# Shaping a minibinder against a Burkholderia helix-turn-helix protein

A tyrosine on one helix of the target offers a binder both an aromatic ring to rest against and a hydroxyl for hydrogen bonding. Around it lie nonpolar side chains, histidines and several charges. The target is a helix-turn-helix domain-containing protein from the Burkholderia cepacia complex.

Target sequence: MSKHHAHTEYFRDGLVVSPSGAELRAIRLSLSLTQPEAAKVVHVDTRTWQKWEGDERGMHPAYLELFLIKTGV

Starting minibinder, 86 residues: MSEETREYIIELIRRIERLEIILAYLDSEIREAKARIKELKAGERGEEAEEEIKELRNLLTVLYDLREIYRERKAELERELREAMA

Predicted structure:
């Protein structure tokens, strides 16, 4: 479903749920990226990335999709 | 043609079809974000509306980037398919 759904099972091979802040942090650290470096990959400021990792704001799945593509995950 | 070549061609076709589906979803997401921005601009432009517009513009940047990436990948697969069928 184009409603960018977390319910669209096959948008990017089943990427249907935004990560928790802890999951996002683990992904970033596994790539040896700082928060500013990760934020730049997806065109957001560092504060926005920090809010995602702290669970203060949900990360839209499109951001995760682009992040994984650009970092080769 | 060999069985290996036939299987390769079939795989290329399947990948192209999946990319077409993804591109259609991206186009729909882009249209929705643009429509929401237009709706917010037509209404009360308080602090909450301005913050949502900013977030939608950021999302549009990401959606455009994804669309271009997938368009380029599709073009690559189409070239490979033409070469495999030549």
């Amino acid at each position: 479903m184009s409603k960018h759904h977390a319910h669209t099972e096959y948008f990017r091979d089943g990427l249907v749920v935004s990560p928790s802040g802890a999951e996002l942090r683990a992904i970033r650290l596994s790539l040896s990226l700082t928060q500013p470096e990760a934020a730049k990959v997806v065109h957001v400021d560092t504060r926005t990335w920090q809010k995602w990792e702290g669970d203060e704001r949900g990360m839209h799945p499109a951001y995760l999709e682009l992040f994984l593509i650009k970092t080769g995950v | 043609m060999s069985e290996e070549t036939r299987e390769y061609i079939i795989e290329l076709i399947r990948r192209i079809e999946r990319l077409e589906i993804i591109l259609a979803y991206l186009d729909s997401e882009i249209r929705e974000a643009k429509a929401r921005i237009k709706e917010l601009k037509a209404g009360e432009r308080g602090e909450e509306a301005e913050e949502e517009i900013k977030e939608l513009r950021n999302l549009l940047t990401v959606l455009y980037d994804l669309r271009e990436i997938y368009r380029e990948r599709k073009a690559e697969l189409e070239r490979e398919l033409r070469e495999a069928m030549a």

All structures and outcomes here come from computation, not from measurement.

The starting design, our first baseline, engages the target through its second helix. Binder Leu59, Val62, Leu66 and Ile69 cover a strip including target Ala62, Tyr63, Leu66 and Ile69, with polar contacts alongside. Substitutions always refer to the binder, and each mutant is made from and compared with the baseline, the best design so far.

Mutant 1. Glu55Tyr + Leu66Arg replaces a glutamate paired with target Arg57 and a leucine resting on target Ala62, Glu65 and Leu66. The predicted effect on binding is severely detrimental. No reliable pose emerges, but losing a salt bridge while putting a charge into the nonpolar strip is a plausible cause.

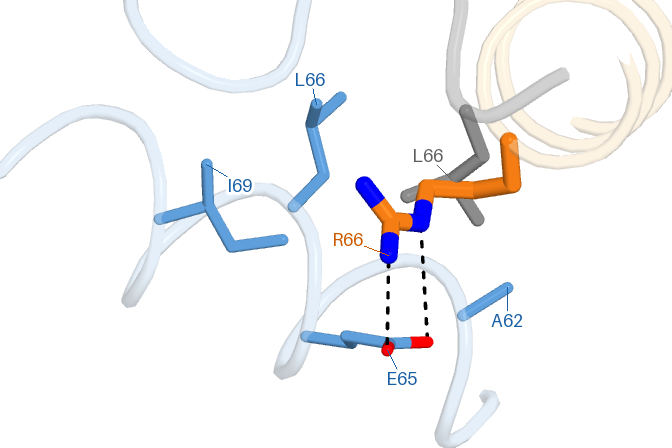
Leu66Arg is shown with target Ala62, Glu65, Leu66 and Ile69, the old side chain gray, the new orange and the target's residues blue. Only one of the repeated predictions is pictured each time, with dashes for its possible hydrogen bonds; only those that persist from model to model count as bonds in the text.

Mutant 2. Arg18Tyr + Leu59Tyr alters a first-helix arginine with no steady partner and a leucine lying against target His60 and Tyr63. We would expect weaker binding than the baseline's. Binder Tyr18 hydrogen-bonds to the backbone of target Phe11 and Asp13. However, binder Tyr59 keeps only its backbone hydrogen bond with target Tyr63, and binder Tyr70 leaves target Ile69. The lost packing may outweigh the gains.

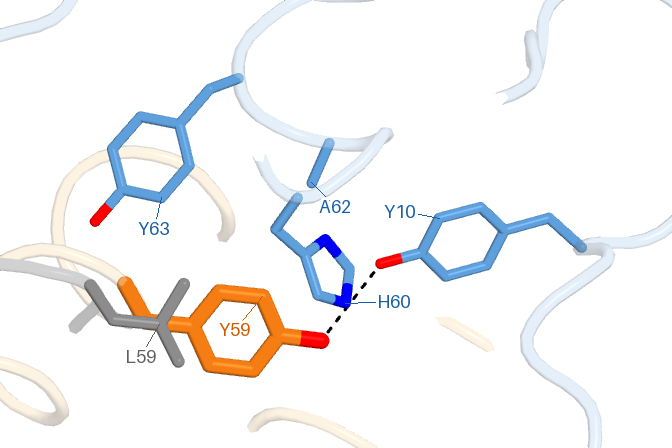
Leu59Tyr is shown with target His60 and Tyr63.

Mutant 3. Arg18Phe + Asp65Val changes the same arginine and an aspartate that hydrogen-bonds to target His43 and touches target Leu66. Predicted affinity is on par with the baseline, which stays. Binder Phe18 meets target Phe11 and Arg12, while Val65 loses the hydrogen bond and binder Ile69 loses its packing. Gains and losses may cancel.

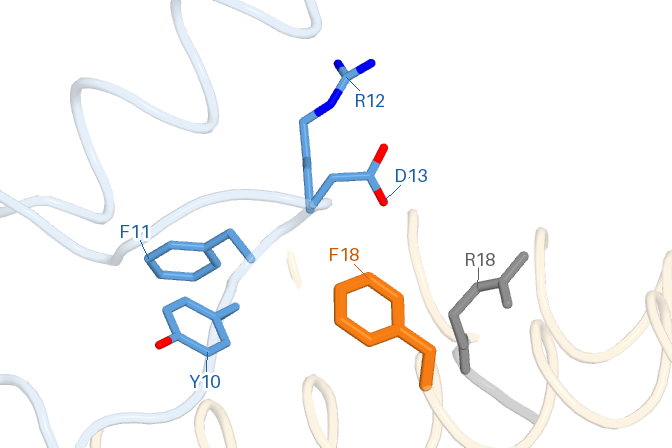
Arg18Phe is shown with target Phe11 and Arg12.

Mutant 4. Gly43Ala + Leu63Ala changes a loop glycine with no steady target contact and a leucine that only grazes target Ala62. The modelled association weakens. Neither alanine makes a steady contact, and the interface offers no clear explanation.

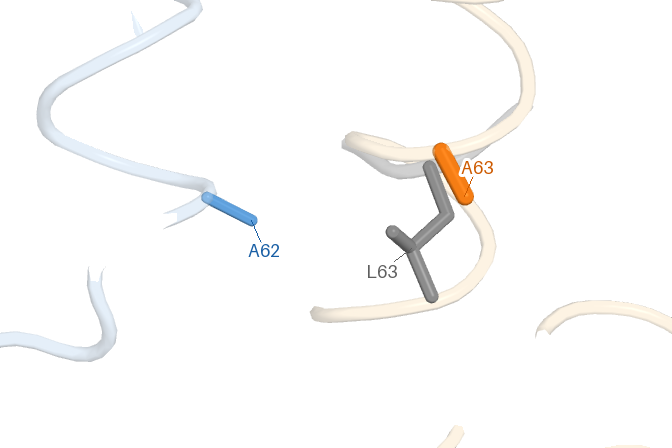
Leu63Ala is shown with target Ala62.

Mutant 5. Tyr25Asn + Leu59Tyr replaces a first-helix tyrosine brushing target Thr8 and the leucine on target His60 and Tyr63. With both in place, predicted binding stays level, and neither is kept. Binder Asn25 reaches target Tyr10, and Tyr59 touches target Met1 and His60, perhaps offsetting the packing again lost at target Tyr63 and Ile69.

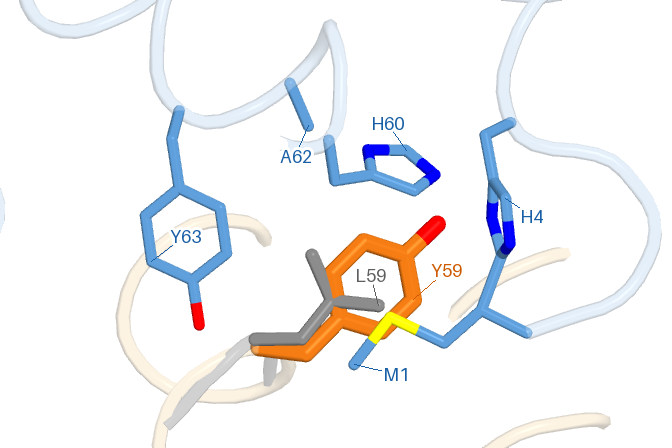
Leu59Tyr is shown with target Met1, His60 and Tyr63.

Mutant 6. Glu55Asp + Val62Ala shortens both the partner of target Arg57 and a valine set against target Ala62, Tyr63 and Leu66. This mutant is predicted to associate more readily and becomes the baseline. Binder Asp55 keeps the salt bridge, and the new alanine touches only target Tyr63. Smaller side chains may let the binder settle differently, since its first helix now engages target His7, Tyr10, Phe11 and Asp13. Neither substitution can be credited alone.

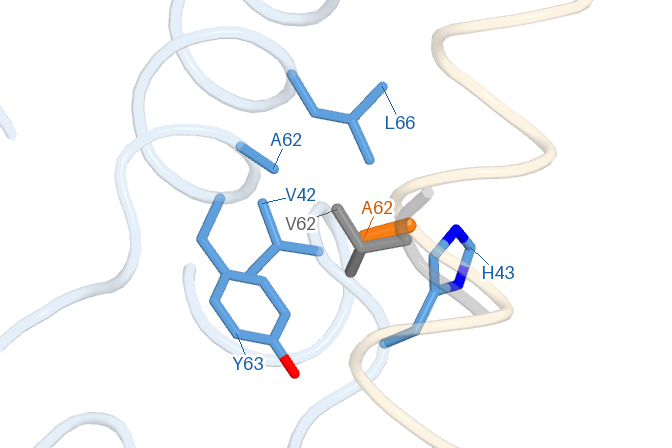
Val62Ala is shown with target Ala62, Tyr63 and Leu66.

Mutant 7. Tyr25Gln + Asp65Arg replaces a tyrosine now against target His7, Tyr10 and Phe11, and an aspartate now bonded to both target His43 and Lys70. The computed effect is unfavorable. Binder Gln25 merely skims target Leu15, and Arg65 retains only packing on target Leu66. Losing the ring and placing a positive charge near a lysine could both contribute.

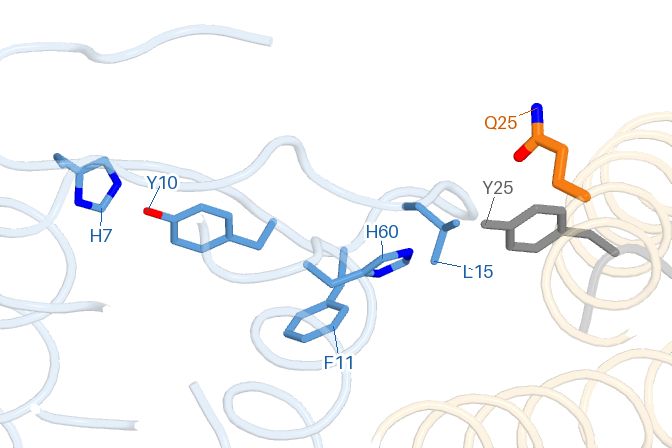
Tyr25Gln is shown with target His7, Tyr10, Phe11 and Leu15.

Mutant 8. Asn58Leu + Asp65Tyr changes that aspartate again, with an asparagine lightly touching target His43, Val44 and Tyr63. We would expect much weaker binding. The pose shifts: binder Leu58 makes a backbone hydrogen bond to target Tyr63, and Tyr65 leans on target His43 and Leu66 without the former polar bonds. Binder Leu26 and Thr61 lose their contacts, suggesting that the new pair fits poorly.

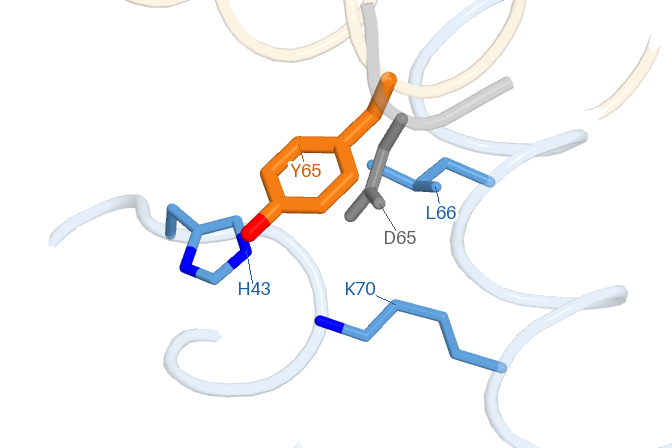
Asp65Tyr is shown with target His43, Leu66 and Lys70.

Mutant 9. Thr61Leu + Ile69Thr alters residues that rest on target His43 and Ile69, respectively. The prediction is a looser complex. Binder Leu61 preserves its contact, but Thr69 hardly reaches target Ile69, and binder Arg18 loses a salt bridge to target Asp13. A small, polar threonine probably covers this end of the strip less well.

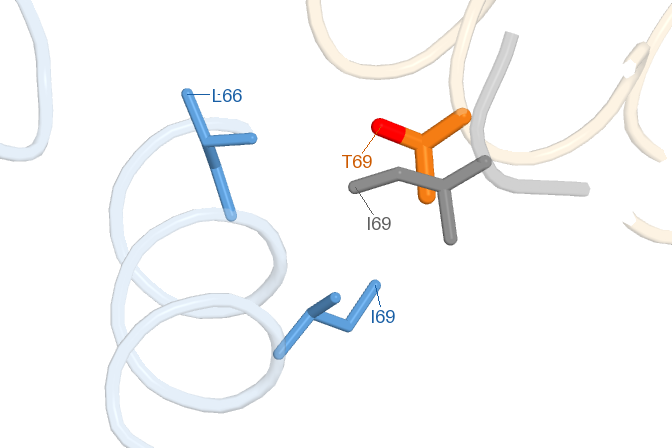
Ile69Thr is shown with target Leu66 and Ile69.

Mutant 10. Arg18Glu + Leu66Ala reverses the charge facing target Asp13 and trims the leucine on target Ala62, Glu65 and Leu66. The hold on the target is expected to weaken. Both new residues make only glancing contact, and binder Leu26 leaves target Phe11, although binder Ile69 gains target Lys70. Charge repulsion and lost nonpolar burial are both reasonable explanations.

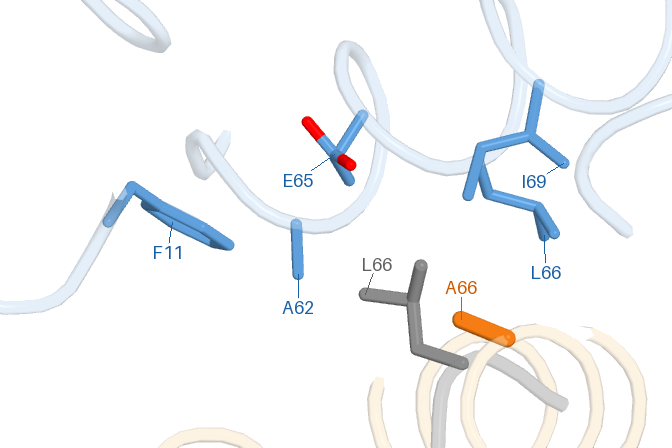
Leu66Ala is shown with target Ala62, Glu65 and Leu66.

Mutant 11. Ile21Gly + Leu59Phe replaces an isoleucine touching target Tyr10 and the leucine on target His60 and Tyr63. Predicted binding rises, and both substitutions carry forward. Binder Gly21 has no steady partner, while Phe59 keeps all the leucine's contacts, as tyrosine did not. Binder Arg18 and Tyr70 also gain contacts with target Phe11. A ring without a hydroxyl may suit the aromatic patch, though removing the isoleucine could matter too.

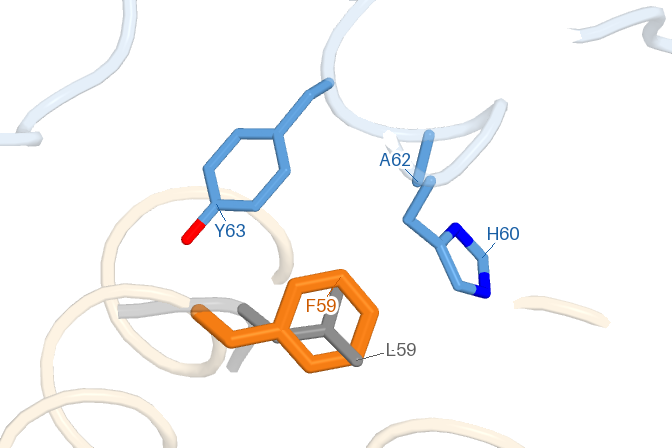
Leu59Phe is shown with target His60, Ala62 and Tyr63.

Mutant 12. Glu20Lys + Asp65Glu changes a glutamate with no steady contact and lengthens the acid bonded to target His43 and Lys70. The mutant is predicted to associate about as readily as the baseline, which is retained. Binder Lys20 stays unengaged and Glu65 keeps both bonds, suggesting that either acid can serve here.

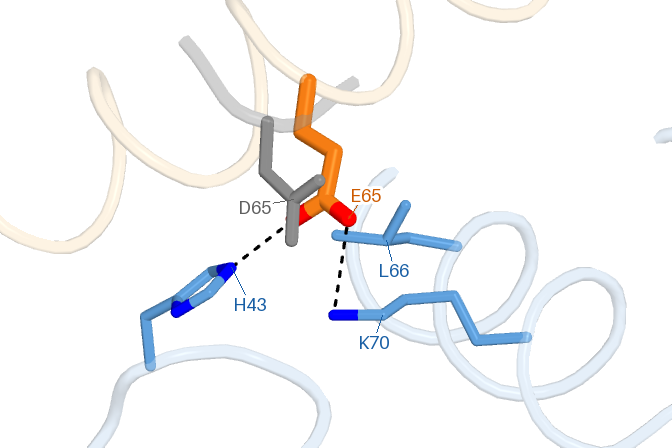
Asp65Glu is shown with target His43, Leu66 and Lys70.

Mutant 13. Arg18Phe + Glu29His replaces an arginine hydrogen-bonded to the backbone of target Phe11 and a glutamate just reaching target His60. The predicted effect is detrimental. Binder His29 settles against that histidine, but Phe18 finds no steady partner and binder Tyr70 leaves target Phe11. Unlike in mutant 3, the arginine has a contact to lose, which may explain the difference.

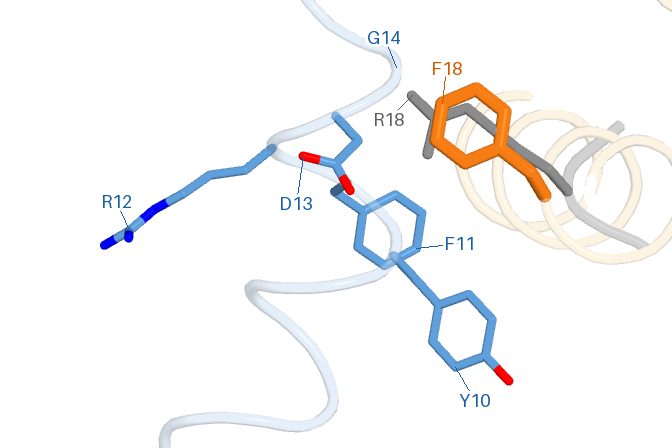
Arg18Phe is shown with target Phe11, Arg12 and Asp13.

Mutant 14. Phe59Asn + Ile69His exchanges the ring on target His60 and Tyr63 and the isoleucine on target Ile69. We would expect far weaker binding. The complex cannot be modelled with confidence, so the new contacts are unknown. Polar residues at both ends of the strip probably sacrifice too much hydrophobic packing.

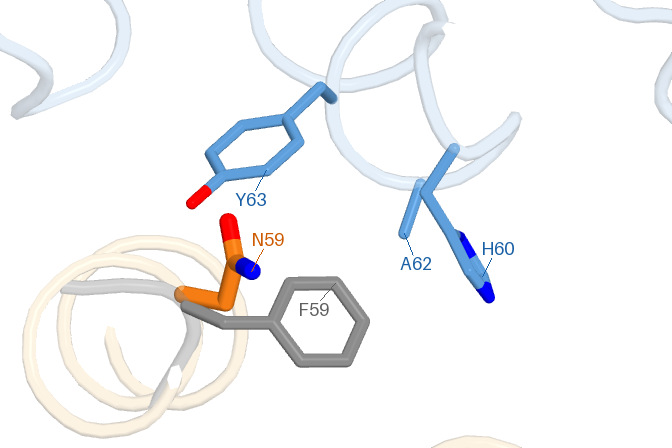
Phe59Asn, laid onto the earlier design's pose, is shown with target His60 and Tyr63.

Mutant 15. Ile22Val + Tyr70Lys changes an isoleucine on target Phe11 and a tyrosine on target Phe11 and Ile69. The prediction is a tighter complex, making this the baseline. Binder Val22 rests on target Tyr10, the new lysine pairs with target Glu65, and binder Tyr25 regains a hydrogen bond to target His7. The salt bridge, a better seated first helix, or both may be responsible.

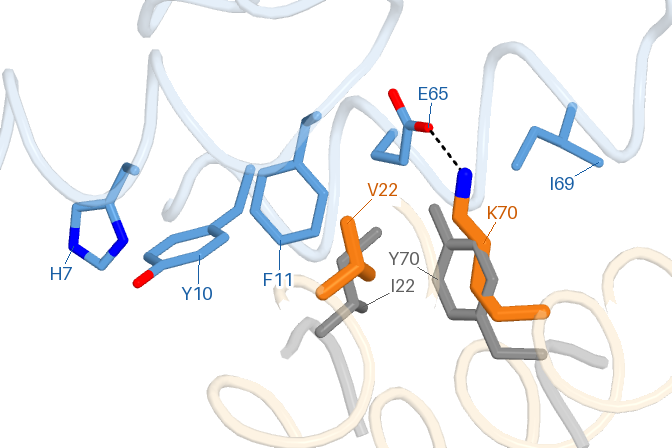
Ile22Val + Tyr70Lys is shown with target Tyr10, Phe11, Glu65 and Ile69.

Mutant 16. Tyr25Phe + Phe59Leu removes the hydroxyl from the ring on target His7, Tyr10 and Phe11, and restores leucine against target His60 and Tyr63. Computed binding weakens greatly. Binder Leu59 keeps the same partners, but Phe25 holds only target Phe11, and binder Val22 and Leu26 disengage. New polar contacts to target His60 and Arg57 do not compensate. The hydroxyl may help position the first helix, though the smaller leucine could share the blame.

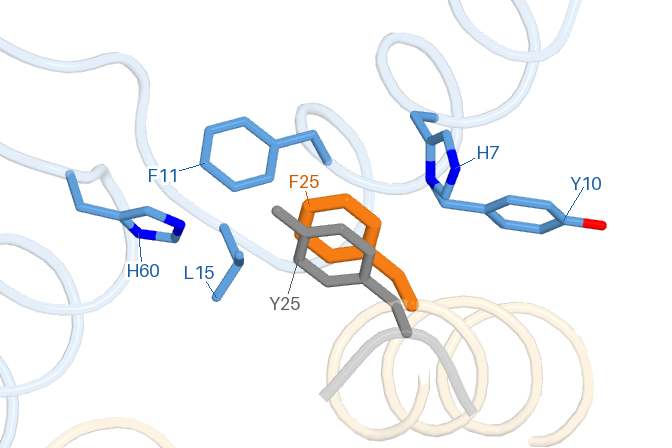
Tyr25Phe is shown with target His7, Tyr10 and Phe11.

Mutant 17. Asn58Ile + Asp65Ile replaces the asparagine grazing target His43, Val44 and Tyr63 and the acid bonded to target His43 and Lys70. Predicted binding falls sharply. In a shifted pose, binder Ile58 meets target His43 and binder Arg15 pairs with target Asp13, but Ile65 scarcely touches the target and binder Tyr25 loses target His7. The lost polar bonds may have helped align the binder.

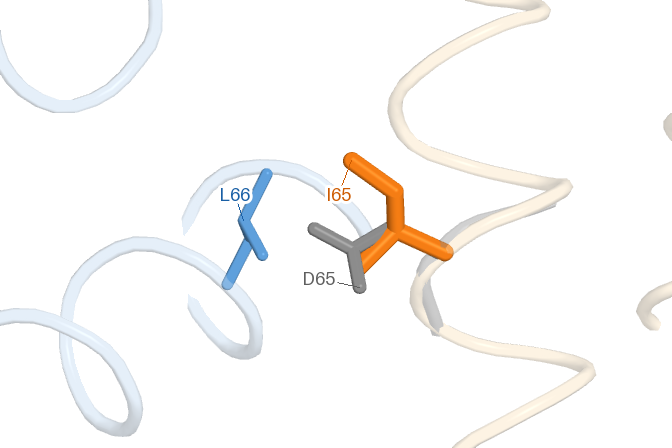
Asp65Ile is shown with target Leu66, the old binder laid onto the new pose.

Mutant 18. Asn58Met + Asp65Ser revisits the same two neighbors of target His43. The mutant is predicted to associate less readily. Binder Met58 reaches target Val44 and Asp45, while Ser65 touches only target Leu66, and binder Tyr25 slips from target His7 and Tyr10 to Leu15. Serine is probably a poor stand-in for the carboxylate, although methionine may also disturb the fit.

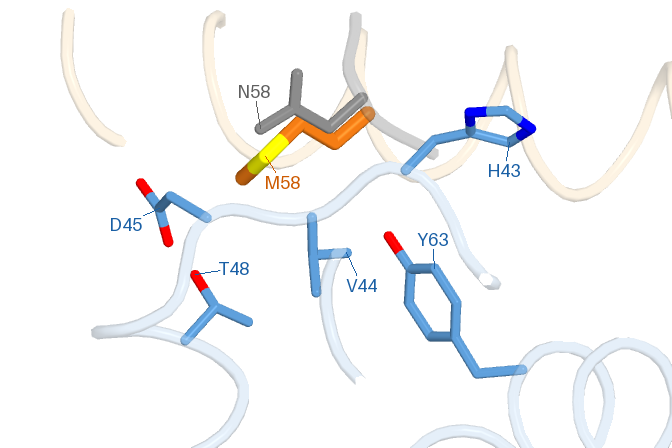
Asn58Met is shown with target His43, Val44 and Asp45.

The best design overall is mutant 15, carrying Ile21Gly + Ile22Val + Glu55Asp + Leu59Phe + Val62Ala + Tyr70Lys. Its interface is modelled confidently, and it is predicted to bind far better than the start.

Final sequence: MSEETREYIIELIRRIERLEGVLAYLDSEIREAKARIKELKAGERGEEAEEEIKDLRNFLTALYDLREIKRERKAELERELREAMA

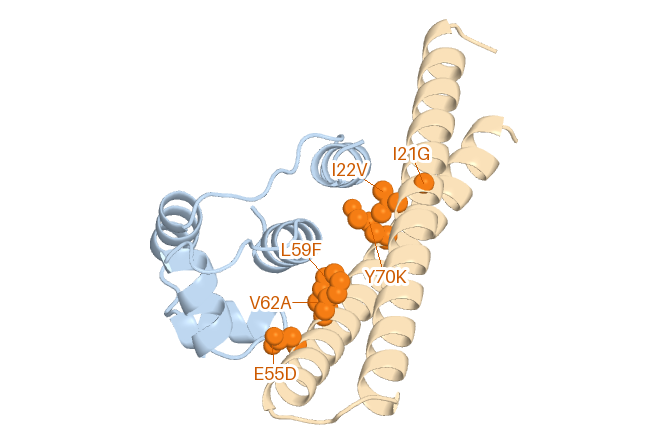
The final complex is shown with the target pale blue, the binder pale orange and side chains that differ from the start as orange spheres.

The predictions favor a second helix that covers the target's nonpolar strip: phenylalanine at binder position 59 against target His60 and Tyr63, a small alanine at 62, leucine at 66 and isoleucine at 69. Around these they favor complementary charges, pairing binder Lys54, Asp55 and Lys70 with target Asp45, Arg57 and Glu65. Either acid at binder position 65 can engage target His43 and Lys70.

On the first helix, they favor binder Tyr25 bonded to target His7, nonpolar Val22 and Leu26 against target Tyr10 and Phe11, and Arg18 near target Asp13. Because substitutions come in pairs, these individual preferences remain inferences. The predictions generally argue against removing the acid at binder position 65, shrinking or charging 66, placing polar side chains at 59 or 69, and replacing binder Arg18 or Tyr25 once the first helix is engaged.